Biochemist: The site on this bacterial RpiB/LacA/LacB family sugar-phosphate isomerase mixes exposed nonpolar side chains with loops rich in hydroxyls and backbone amides. How does an 89-residue minibinder cover the first while satisfying the second?

The target is: MRIVVGSVVKGFILKSAVREWLEKNGHEVIDVGCHDTSTFVKFPSIAERAARVLQQGGADLGVLCCGSGTGVALAAGKFRGICAVSAESTVAAELARRVNDANILCMGEILVTPDMACRMVEAFLATQFGDAPGTPQPVLDFWAQARDEIMARGPEATDREMETLG

The starting binder is: HQLTDEEVAARIRKIQEKDELPTDIKDYTEDDLAEHFYERYEEYKDLLDDVKENGGGMSPENYKKAIKFLERRVKYAKMNYLGLKYLLN

A model of the two together, with the target as the first chain:
């Protein structure tokens, strides 16, 4: 698969471990930074770079790392077609894919070890949306409808008139 | 000694060769990363101070460019170090 990865400095070790694991497992990695000491890159910028790669069809999924993982998830989620989730376990990473069709996994260097991050990425990549044997069809339909509603939202969602609340 | 354009450019290139972060992180710790940023900060800061004190041998255009460039590099190295230490991100 083609995987976009990115981090700020607090997240660089996680990103580097994930990149190495992805390459060893036959994935193509698009690394949007940080790369060197010549710049200072903020988490909203890293999240935007990754989101833009996905929006342009340059990658299949993304992995972002920062201190907590929460900032990159918030920032990436502002982009149309991006479903970013911060997670701290393999089960959470799996559910983000299975139930919500998340396309960016976000992790915090203060919350997970490099080994755990690679296990979470493995679970994230191995899980497909809706692959839940024994789940009733109305539940699967709800997951798909909710996913579609999330993916269709963008900046215009904040411009809606309030009349639709009633 | 007054620094020339060529001397400053050579010193900048020598520091820039150390800017890249490692791609192989085996046994590379967060303390190693912090030391990397702090060393770049020190090297760029030392050159910036030297150019400010002894830059009289440089062309006016290259003096201004070097000061602006070095101030930016000092700032970024410091911000990266603090971001690593304090979740400045």
């Amino acid at each position: 698969m083609r995987i976009v990865v990115g981090s700020v400095v607090k997240g660089f070790i996680l990103k580097s471990a994930v990149r190495e694991w992805l390459e060893k497992n036959g994935h193509e990695v698009i690394d949007v930074g940080c790369h060197d000491t010549s710049t200072f890159v903020k988490f909203p910028s890293i999240a935007e770079r990754a989101a833009r790669v996905l929006q342009q069809g340059g990658a299949d999924l993304g992995v972002l790392c920062c201190g907590s993982g929460t900032g990159v998830a918030l920032a990436a989620g502002k982009f149309r077609g991006i479903c970013a989730v911060s997670a701290e376990s393999t089960v959470a990473a799996e559910l983000a894919r299975r139930v919500n069709d998340a396309n960016i996994l976000c992790m915090g260097e203060i919350l997970v070890t490099p080994d755990m991050a690679c296990r979470m990425v493995e679970a994230f990549l191995a899980t497909q949306f809706g692959d839940a044997p024994g789940t009733p069809q109305p539940v699967l339909d709800f997951w798909a409808q909710a996913r579609d509603e999330i993916m269709a939202r963008g900046p215009e969602a904040t411009d809606r008139e309030m009349e639709t609340l009633g | 000694h007054q620094l020339t354009d060529e001397e400053v450019a050579a010193r900048i290139r020598k520091i820039q060769e150390k800017d890249e972060l490692p791609t192989d992180i085996k046994d590379y710790t967060e303390d190693d990363l912090a030391e990397h940023f702090y060393e770049r900060y020190e090297e760029y800061k030392d050159l910036l101070d030297d150019v400010k004190e002894n830059g009289g041998g440089m062309s006016p255009e290259n003096y201004k460019k070097a000061i602006k460039f070095l101030e930016r590099r000092v700032k970024y190295a410091k911000m990266n170090y603090l971001g690593l230490k304090y979740l400045l991100n």

Structural biologist: All the structures and effects here are computed by modelling the complex, and none is measured. Each mutant is compared with the template, the best binder so far.

Biochemist: Binder Asp19 hydrogen-bonds to target Thr37, which His36 grazes, and Asn89 lies against target Val8 and Phe43. With tryptophan in place of Asp19, phenylalanine in place of His36 and tyrosine in place of Asn89, should we expect improvement?

Structural biologist: No, expect a decline. No reliable pose emerges, so the cause is unclear.

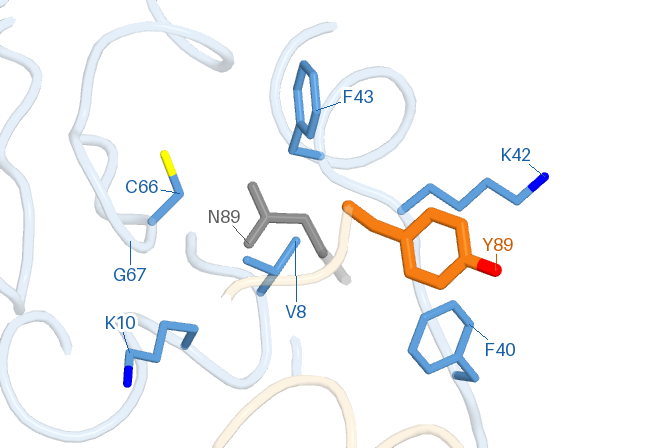
Tyrosine in place of Asn89 near target Val8 and Phe43, with the old side chain gray, the new orange and the target blue. Dashes in these pictures mark polar contacts in a single prediction; the text follows the consensus of the predictions, so the two can differ.

Biochemist: Binder Thr23 makes a backbone hydrogen bond with target Arg19, and Arg73 rests on target Ser38. How would you classify glutamine in place of Thr23 with threonine in place of Arg73?

Structural biologist: Strongly detrimental, by prediction. The placement is too uncertain to blame either substitution.

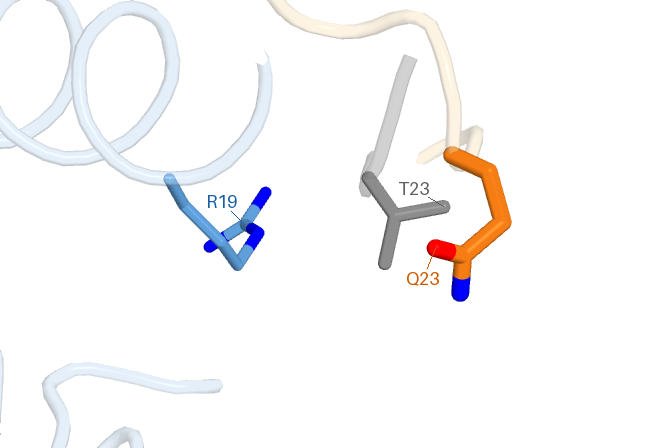
Glutamine in place of Thr23 near target Arg19, with the mutant laid onto the template's pose.

Biochemist: Binder Tyr76 covers target Thr39 and Phe40, and Leu87 meets target Lys10 and Ile110. Evaluate glycine in place of Tyr76 with aspartate in place of Leu87.

Structural biologist: Predicted affinity increases, and this becomes the template. Both new residues hardly touch the target, but binder Asp19 gains a hydrogen bond to target Ser38 and Leu21 reaches target Thr37. Shedding bulk may let that loop settle closer.

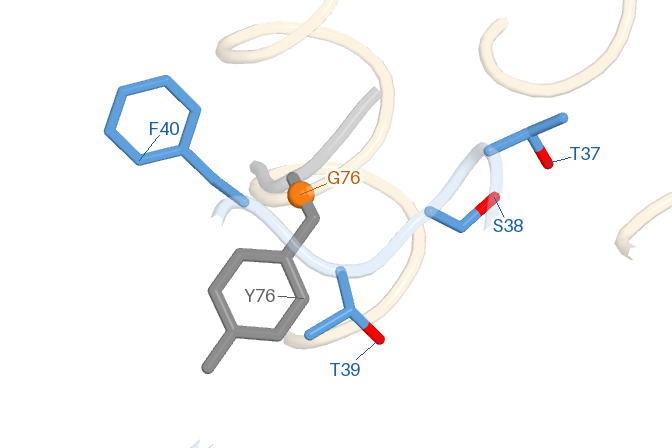
Glycine in place of Tyr76 beside target Thr37 through Phe40.

Biochemist: Binder Glu20 skims target His35, while Gly83 and Asp87 skim target Lys10. Would proline in place of Glu20, alanine in place of Gly83 and serine in place of Asp87 help?

Structural biologist: Yes, a large improvement is expected, and all three carry forward. Their own contacts stay slight, but binder Leu88 and Asn89 now hydrogen-bond to target Ser68, while Asn89 gives up target Val8 and its backbone bond to Phe43. Proline may stiffen its loop and alanine steady its helix, though neither is isolated.

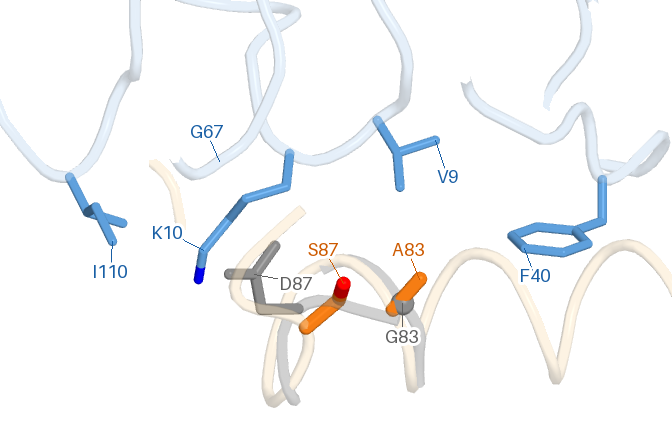
Alanine in place of Gly83 and serine in place of Asp87 near target Val9, Lys10 and Phe40.

Biochemist: Binder Arg72 brushes target Ser38. Leu84 sits against target Val9 and Lys10, with a backbone hydrogen bond to the latter. Classify glutamate in place of Arg72 with phenylalanine in place of Leu84.

Structural biologist: Strongly detrimental in the model. Glu72 makes no lasting contact, Phe84 keeps the packing without the bond, and binder Leu33 leaves target Phe12. The ring may be too bulky.

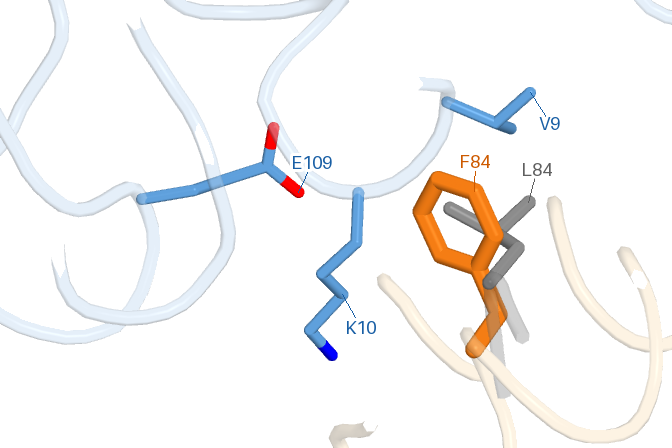
Phenylalanine in place of Leu84 near target Val9 and Lys10.

Biochemist: Binder Asp19 bonds to target Thr37 and Ser38, Tyr28 grazes target Ile13, and Phe37 covers target Val9 and Thr37. Evaluate glutamate in place of Asp19, arginine in place of Tyr28 and tyrosine in place of Phe37.

Structural biologist: Predicted affinity falls sharply. Arg28 and Tyr37 make the same contacts, while Glu19 keeps only its backbone pairing with target Thr37 and remains near the like-charged target Asp36. The lost bonds may contribute.

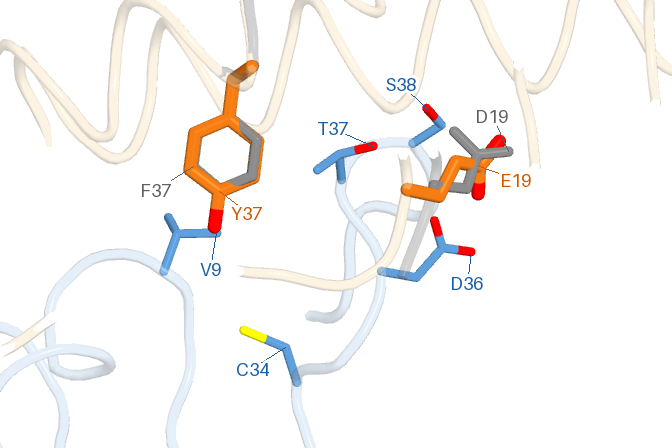
Glutamate in place of Asp19 and tyrosine in place of Phe37 near target Val9, Thr37 and Ser38.

Biochemist: Binder Phe37 and Leu84 both touch target Val9. Should histidine in place of Phe37 with valine in place of Leu84 improve things?

Structural biologist: No, expect no meaningful change, so the template stays. His37 trades target Val9 for a hydrogen bond to the target Thr37 backbone, and Val84 retains target Val9 and the bond to Lys10. Binder Asp19 loses some bonding, so gains and losses may cancel.

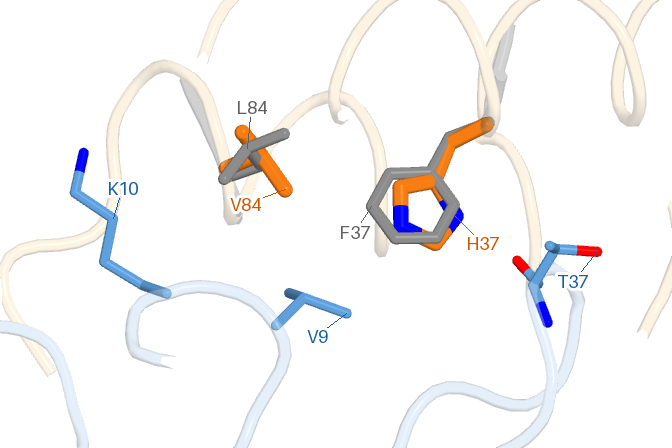
Valine in place of Leu84 and histidine in place of Phe37 near target Val9, Lys10 and Thr37.

Biochemist: Binder His36 has no stable partner. Arg73 forms a salt bridge with target Asp36 and touches target Ser38 and Thr39. Classify leucine in place of His36 with lysine in place of Arg73.

Structural biologist: Enhancing, by prediction, and both enter the template. Leu36 packs against target Thr37, Lys73 hydrogen-bonds to target Ser38, and binder Ala83 settles onto target Phe40. The added nonpolar contact plausibly helps offset the lost salt bridge.

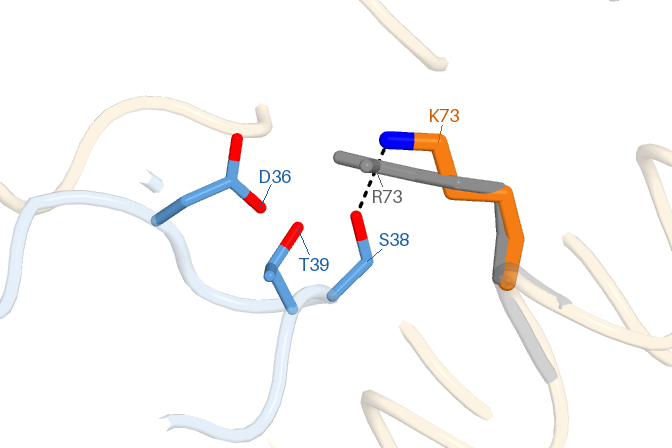
Lysine in place of Arg73 near target Asp36, Ser38 and Thr39.

Biochemist: Binder Arg72 brushes target Ser38, Ala77 rests on it, and Ser87 skims target Lys10. Evaluate alanine in place of Arg72, threonine in place of Ala77 and glutamate in place of Ser87.

Structural biologist: Computed affinity drops steeply. Glu87 grazes target Gly67, Ser68 and Ile110. Thr77 still meets target Ser38, but binder Tyr44 leaves it, and Asn80 loses its bond to the target Asp36 backbone. The branched threonine may crowd this loop.

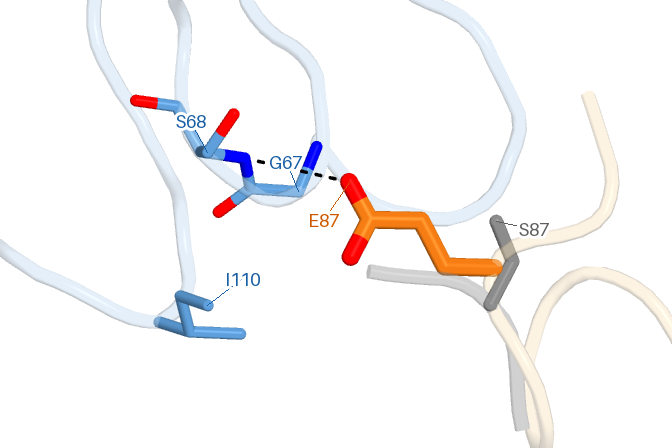
Glutamate in place of Ser87 near target Gly67, Ser68 and Ile110.

Biochemist: Binder Asp19 holds target Thr37 and Ser38 despite lying near target Asp36, and Pro22 brushes target Phe12. Would lysine in place of Asp19 with tyrosine in place of Pro22 help?

Structural biologist: No, expect a decline. Lys19 finds no lasting partner and Tyr22 only grazes the surface. Binder Leu21 and Thr23 lose their backbone bonds too, suggesting that this stretch shifts.

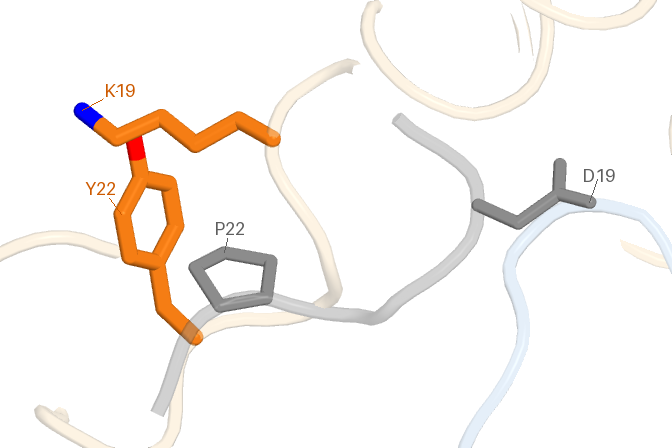
Lysine in place of Asp19 and tyrosine in place of Pro22, with the old binder laid onto the new pose and no target residue close enough to draw.

Biochemist: Binder Arg40 hydrogen-bonds to target Thr37, and Gly76 just clears target Thr37 through Phe40. Classify glutamate in place of Arg40 with alanine in place of Gly76.

Structural biologist: The prediction is strongly detrimental. Glu40 loses the bond, Ala76 presses on target Ser38 through Phe40, and binder Leu36 leaves target Thr37. Even a methyl may hold the loop away, or the new acid may be unwelcome near target Asp36.

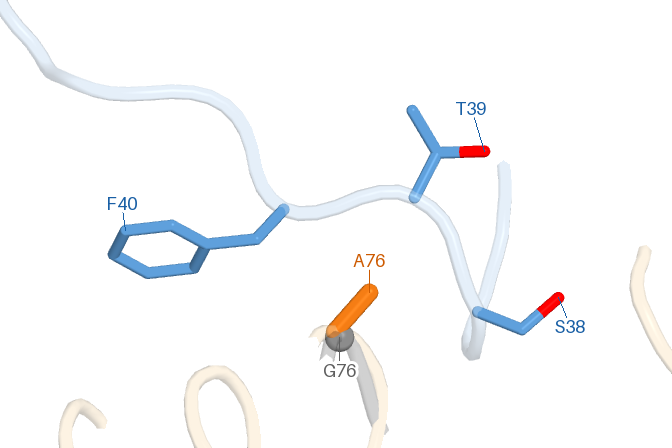
Alanine in place of Gly76 against target Ser38, Thr39 and Phe40.

Biochemist: Binder Asn80 bonds to the backbone of target Asp36, Thr37 and Thr39. Ala83 touches target Phe40, and Leu84 target Val9. Evaluate aspartate in place of Asn80, glycine in place of Ala83 and alanine in place of Leu84.

Structural biologist: Predicted affinity decreases greatly, with no dependable pose. Aspartate cannot donate hydrogen bonds as the amide does, and the other two remove nonpolar surface, so any could matter.

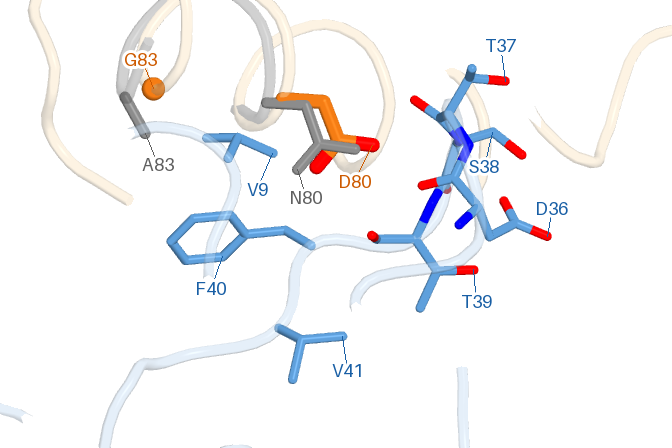
Aspartate in place of Asn80 and glycine in place of Ala83 near target Val9 and Asp36 through Phe40, laid onto the template's pose.

Biochemist: Binder Phe37 and Asn80 flank target Val9, and Leu88 pairs backbones with target Ser68. Should we expect gains from methionine in place of Phe37, phenylalanine in place of Asn80 and glutamine in place of Leu88?

Structural biologist: No, expect a steep decline, and the pose is unresolved. A phenyl ring cannot supply Asn80's hydrogen bonds, which may be part of it.

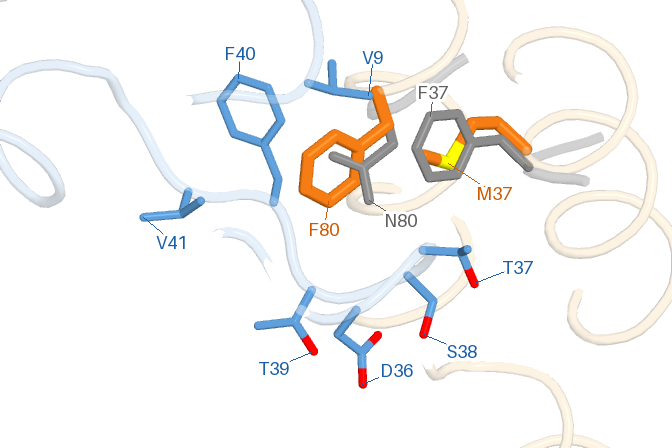
Phenylalanine in place of Asn80 and methionine in place of Phe37 near target Val9, Thr37 and Phe40.

Biochemist: Binder Ile25 spans target Phe12, Ile13 and Ser16, and Leu88 bonds to target Ser68. Classify leucine in place of Ile25 with phenylalanine in place of Leu88.

Structural biologist: Detrimental, as modelled. Leu25 keeps only target Phe12, so branching may matter. Phe88 moves to target Phe40, and both binder bonds to target Ser68 disappear.

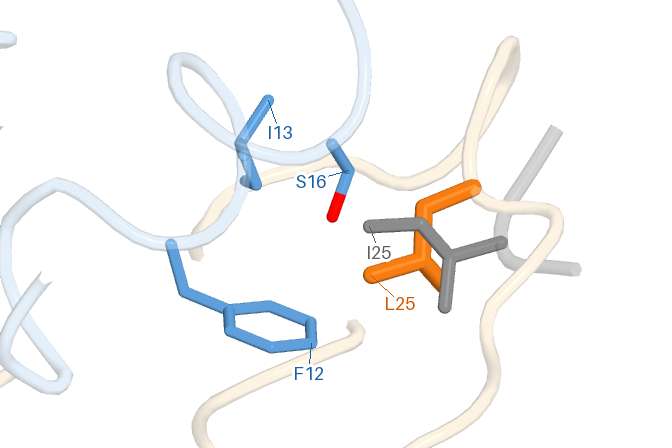
Leucine in place of Ile25 near target Phe12, Ile13 and Ser16.

Biochemist: Binder Glu30 forms a salt bridge with target Lys10 near target Glu109, while Tyr44 and Lys73 meet target Ser38. Evaluate lysine in place of Glu30, aspartate in place of Tyr44 and arginine in place of Lys73.

Structural biologist: Expected affinity decreases. Asp44 and Arg73 both hydrogen-bond to target Ser38, but binder Asp19 and Ala77 let go of it. Lys30 forfeits the salt bridge and only grazes target Glu109, probably a poor trade.

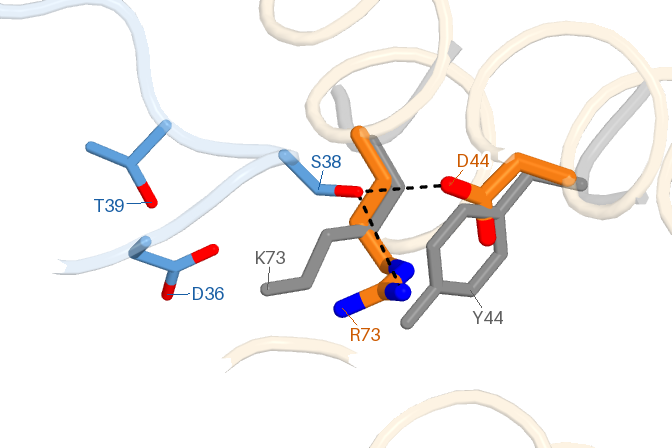
Arginine in place of Lys73 and aspartate in place of Tyr44 near target Asp36, Ser38 and Thr39.

Biochemist: Binder Leu21 nestles against target Phe12 and Cys34 through Thr37, and Leu88 pairs with target Ser68. Would arginine in place of Leu21 with lysine in place of Leu88 help?

Structural biologist: No, a decline is expected. Lys88 preserves the backbone bond, but Arg21 loses steady contact altogether. A charged group probably suits that sheltered spot poorly.

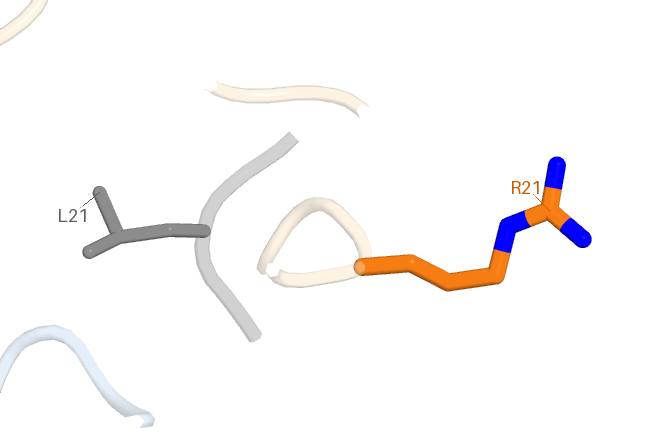
Arginine in place of Leu21, with the old binder laid onto the new pose and no target residue close enough to draw.

Biochemist: Binder Ile25 and Leu33 cover target Phe12, and Asn80 holds the target's loop backbone. Classify arginine in place of Ile25, histidine in place of Leu33 and lysine in place of Asn80.

Structural biologist: Strongly detrimental by prediction, with no trustworthy pose. Polar groups beside target Phe12 and the missing amide are both plausible causes.

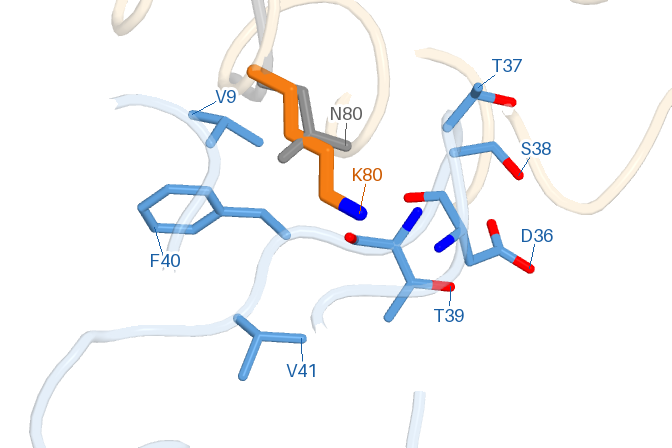
Lysine in place of Asn80 near target Val9 and Asp36 through Phe40, laid onto the template's pose.

Biochemist: Binder Asp19 bonds to target Thr37 and Ser38, and Asn89 touches target Phe43 and bonds to target Ser68. Evaluate glutamate in place of Asp19 with serine in place of Asn89.

Structural biologist: Predicted affinity decreases, although Glu19 is well bonded to both partners this time. Ser89 keeps target Phe43 but loses Ser68, and binder Asn80 loses its bond to target Asp36. Those losses may outweigh the glutamate's bonds.

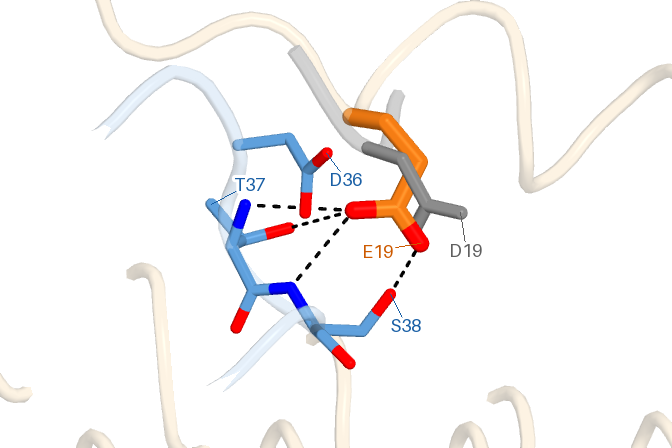
Glutamate in place of Asp19 near target Asp36, Thr37 and Ser38.

Biochemist: Which binder comes out best?

Structural biologist: The one carrying Pro20, Leu36, Lys73, Gly76, Ala83 and Ser87. Its modelled interface is confident, and it is predicted to be far better than the start.

Its sequence is: HQLTDEEVAARIRKIQEKDPLPTDIKDYTEDDLAELFYERYEEYKDLLDDVKENGGGMSPENYKKAIKFLERKVKGAKMNYLALKYSLN

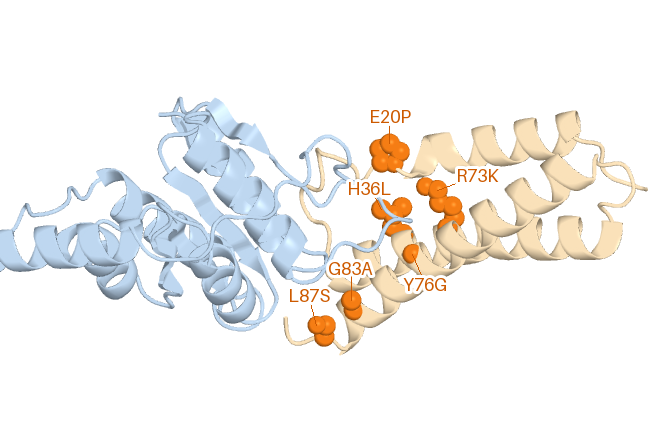
The final complex, with the target pale blue, the binder pale orange and side chains that differ from the start as orange spheres.

Biochemist: So what does this target want?

Structural biologist: The substitutions come in groups, so single preferences are inferences. For the target loop from Asp36 to Phe40, the predictions favor short polar partners, binder Asp19 and Asn80, supported by Arg40 and Lys73, with leucine at 36 and small residues at 76, 77 and 83. They favor aliphatic binder residues at 21, 25 and 33 around target Phe12, and leucine or perhaps valine at 84 against target Val9. Binder Glu30 pairs with target Lys10, and the tail, with Ser87 and Asn89, reaches target Ser68.

They disfavor mutants that replace Asn80 or Asp19, put charge beside target Phe12, reverse the charge at binder 30 or 40, or add bulk at binder 76, 77 or 84.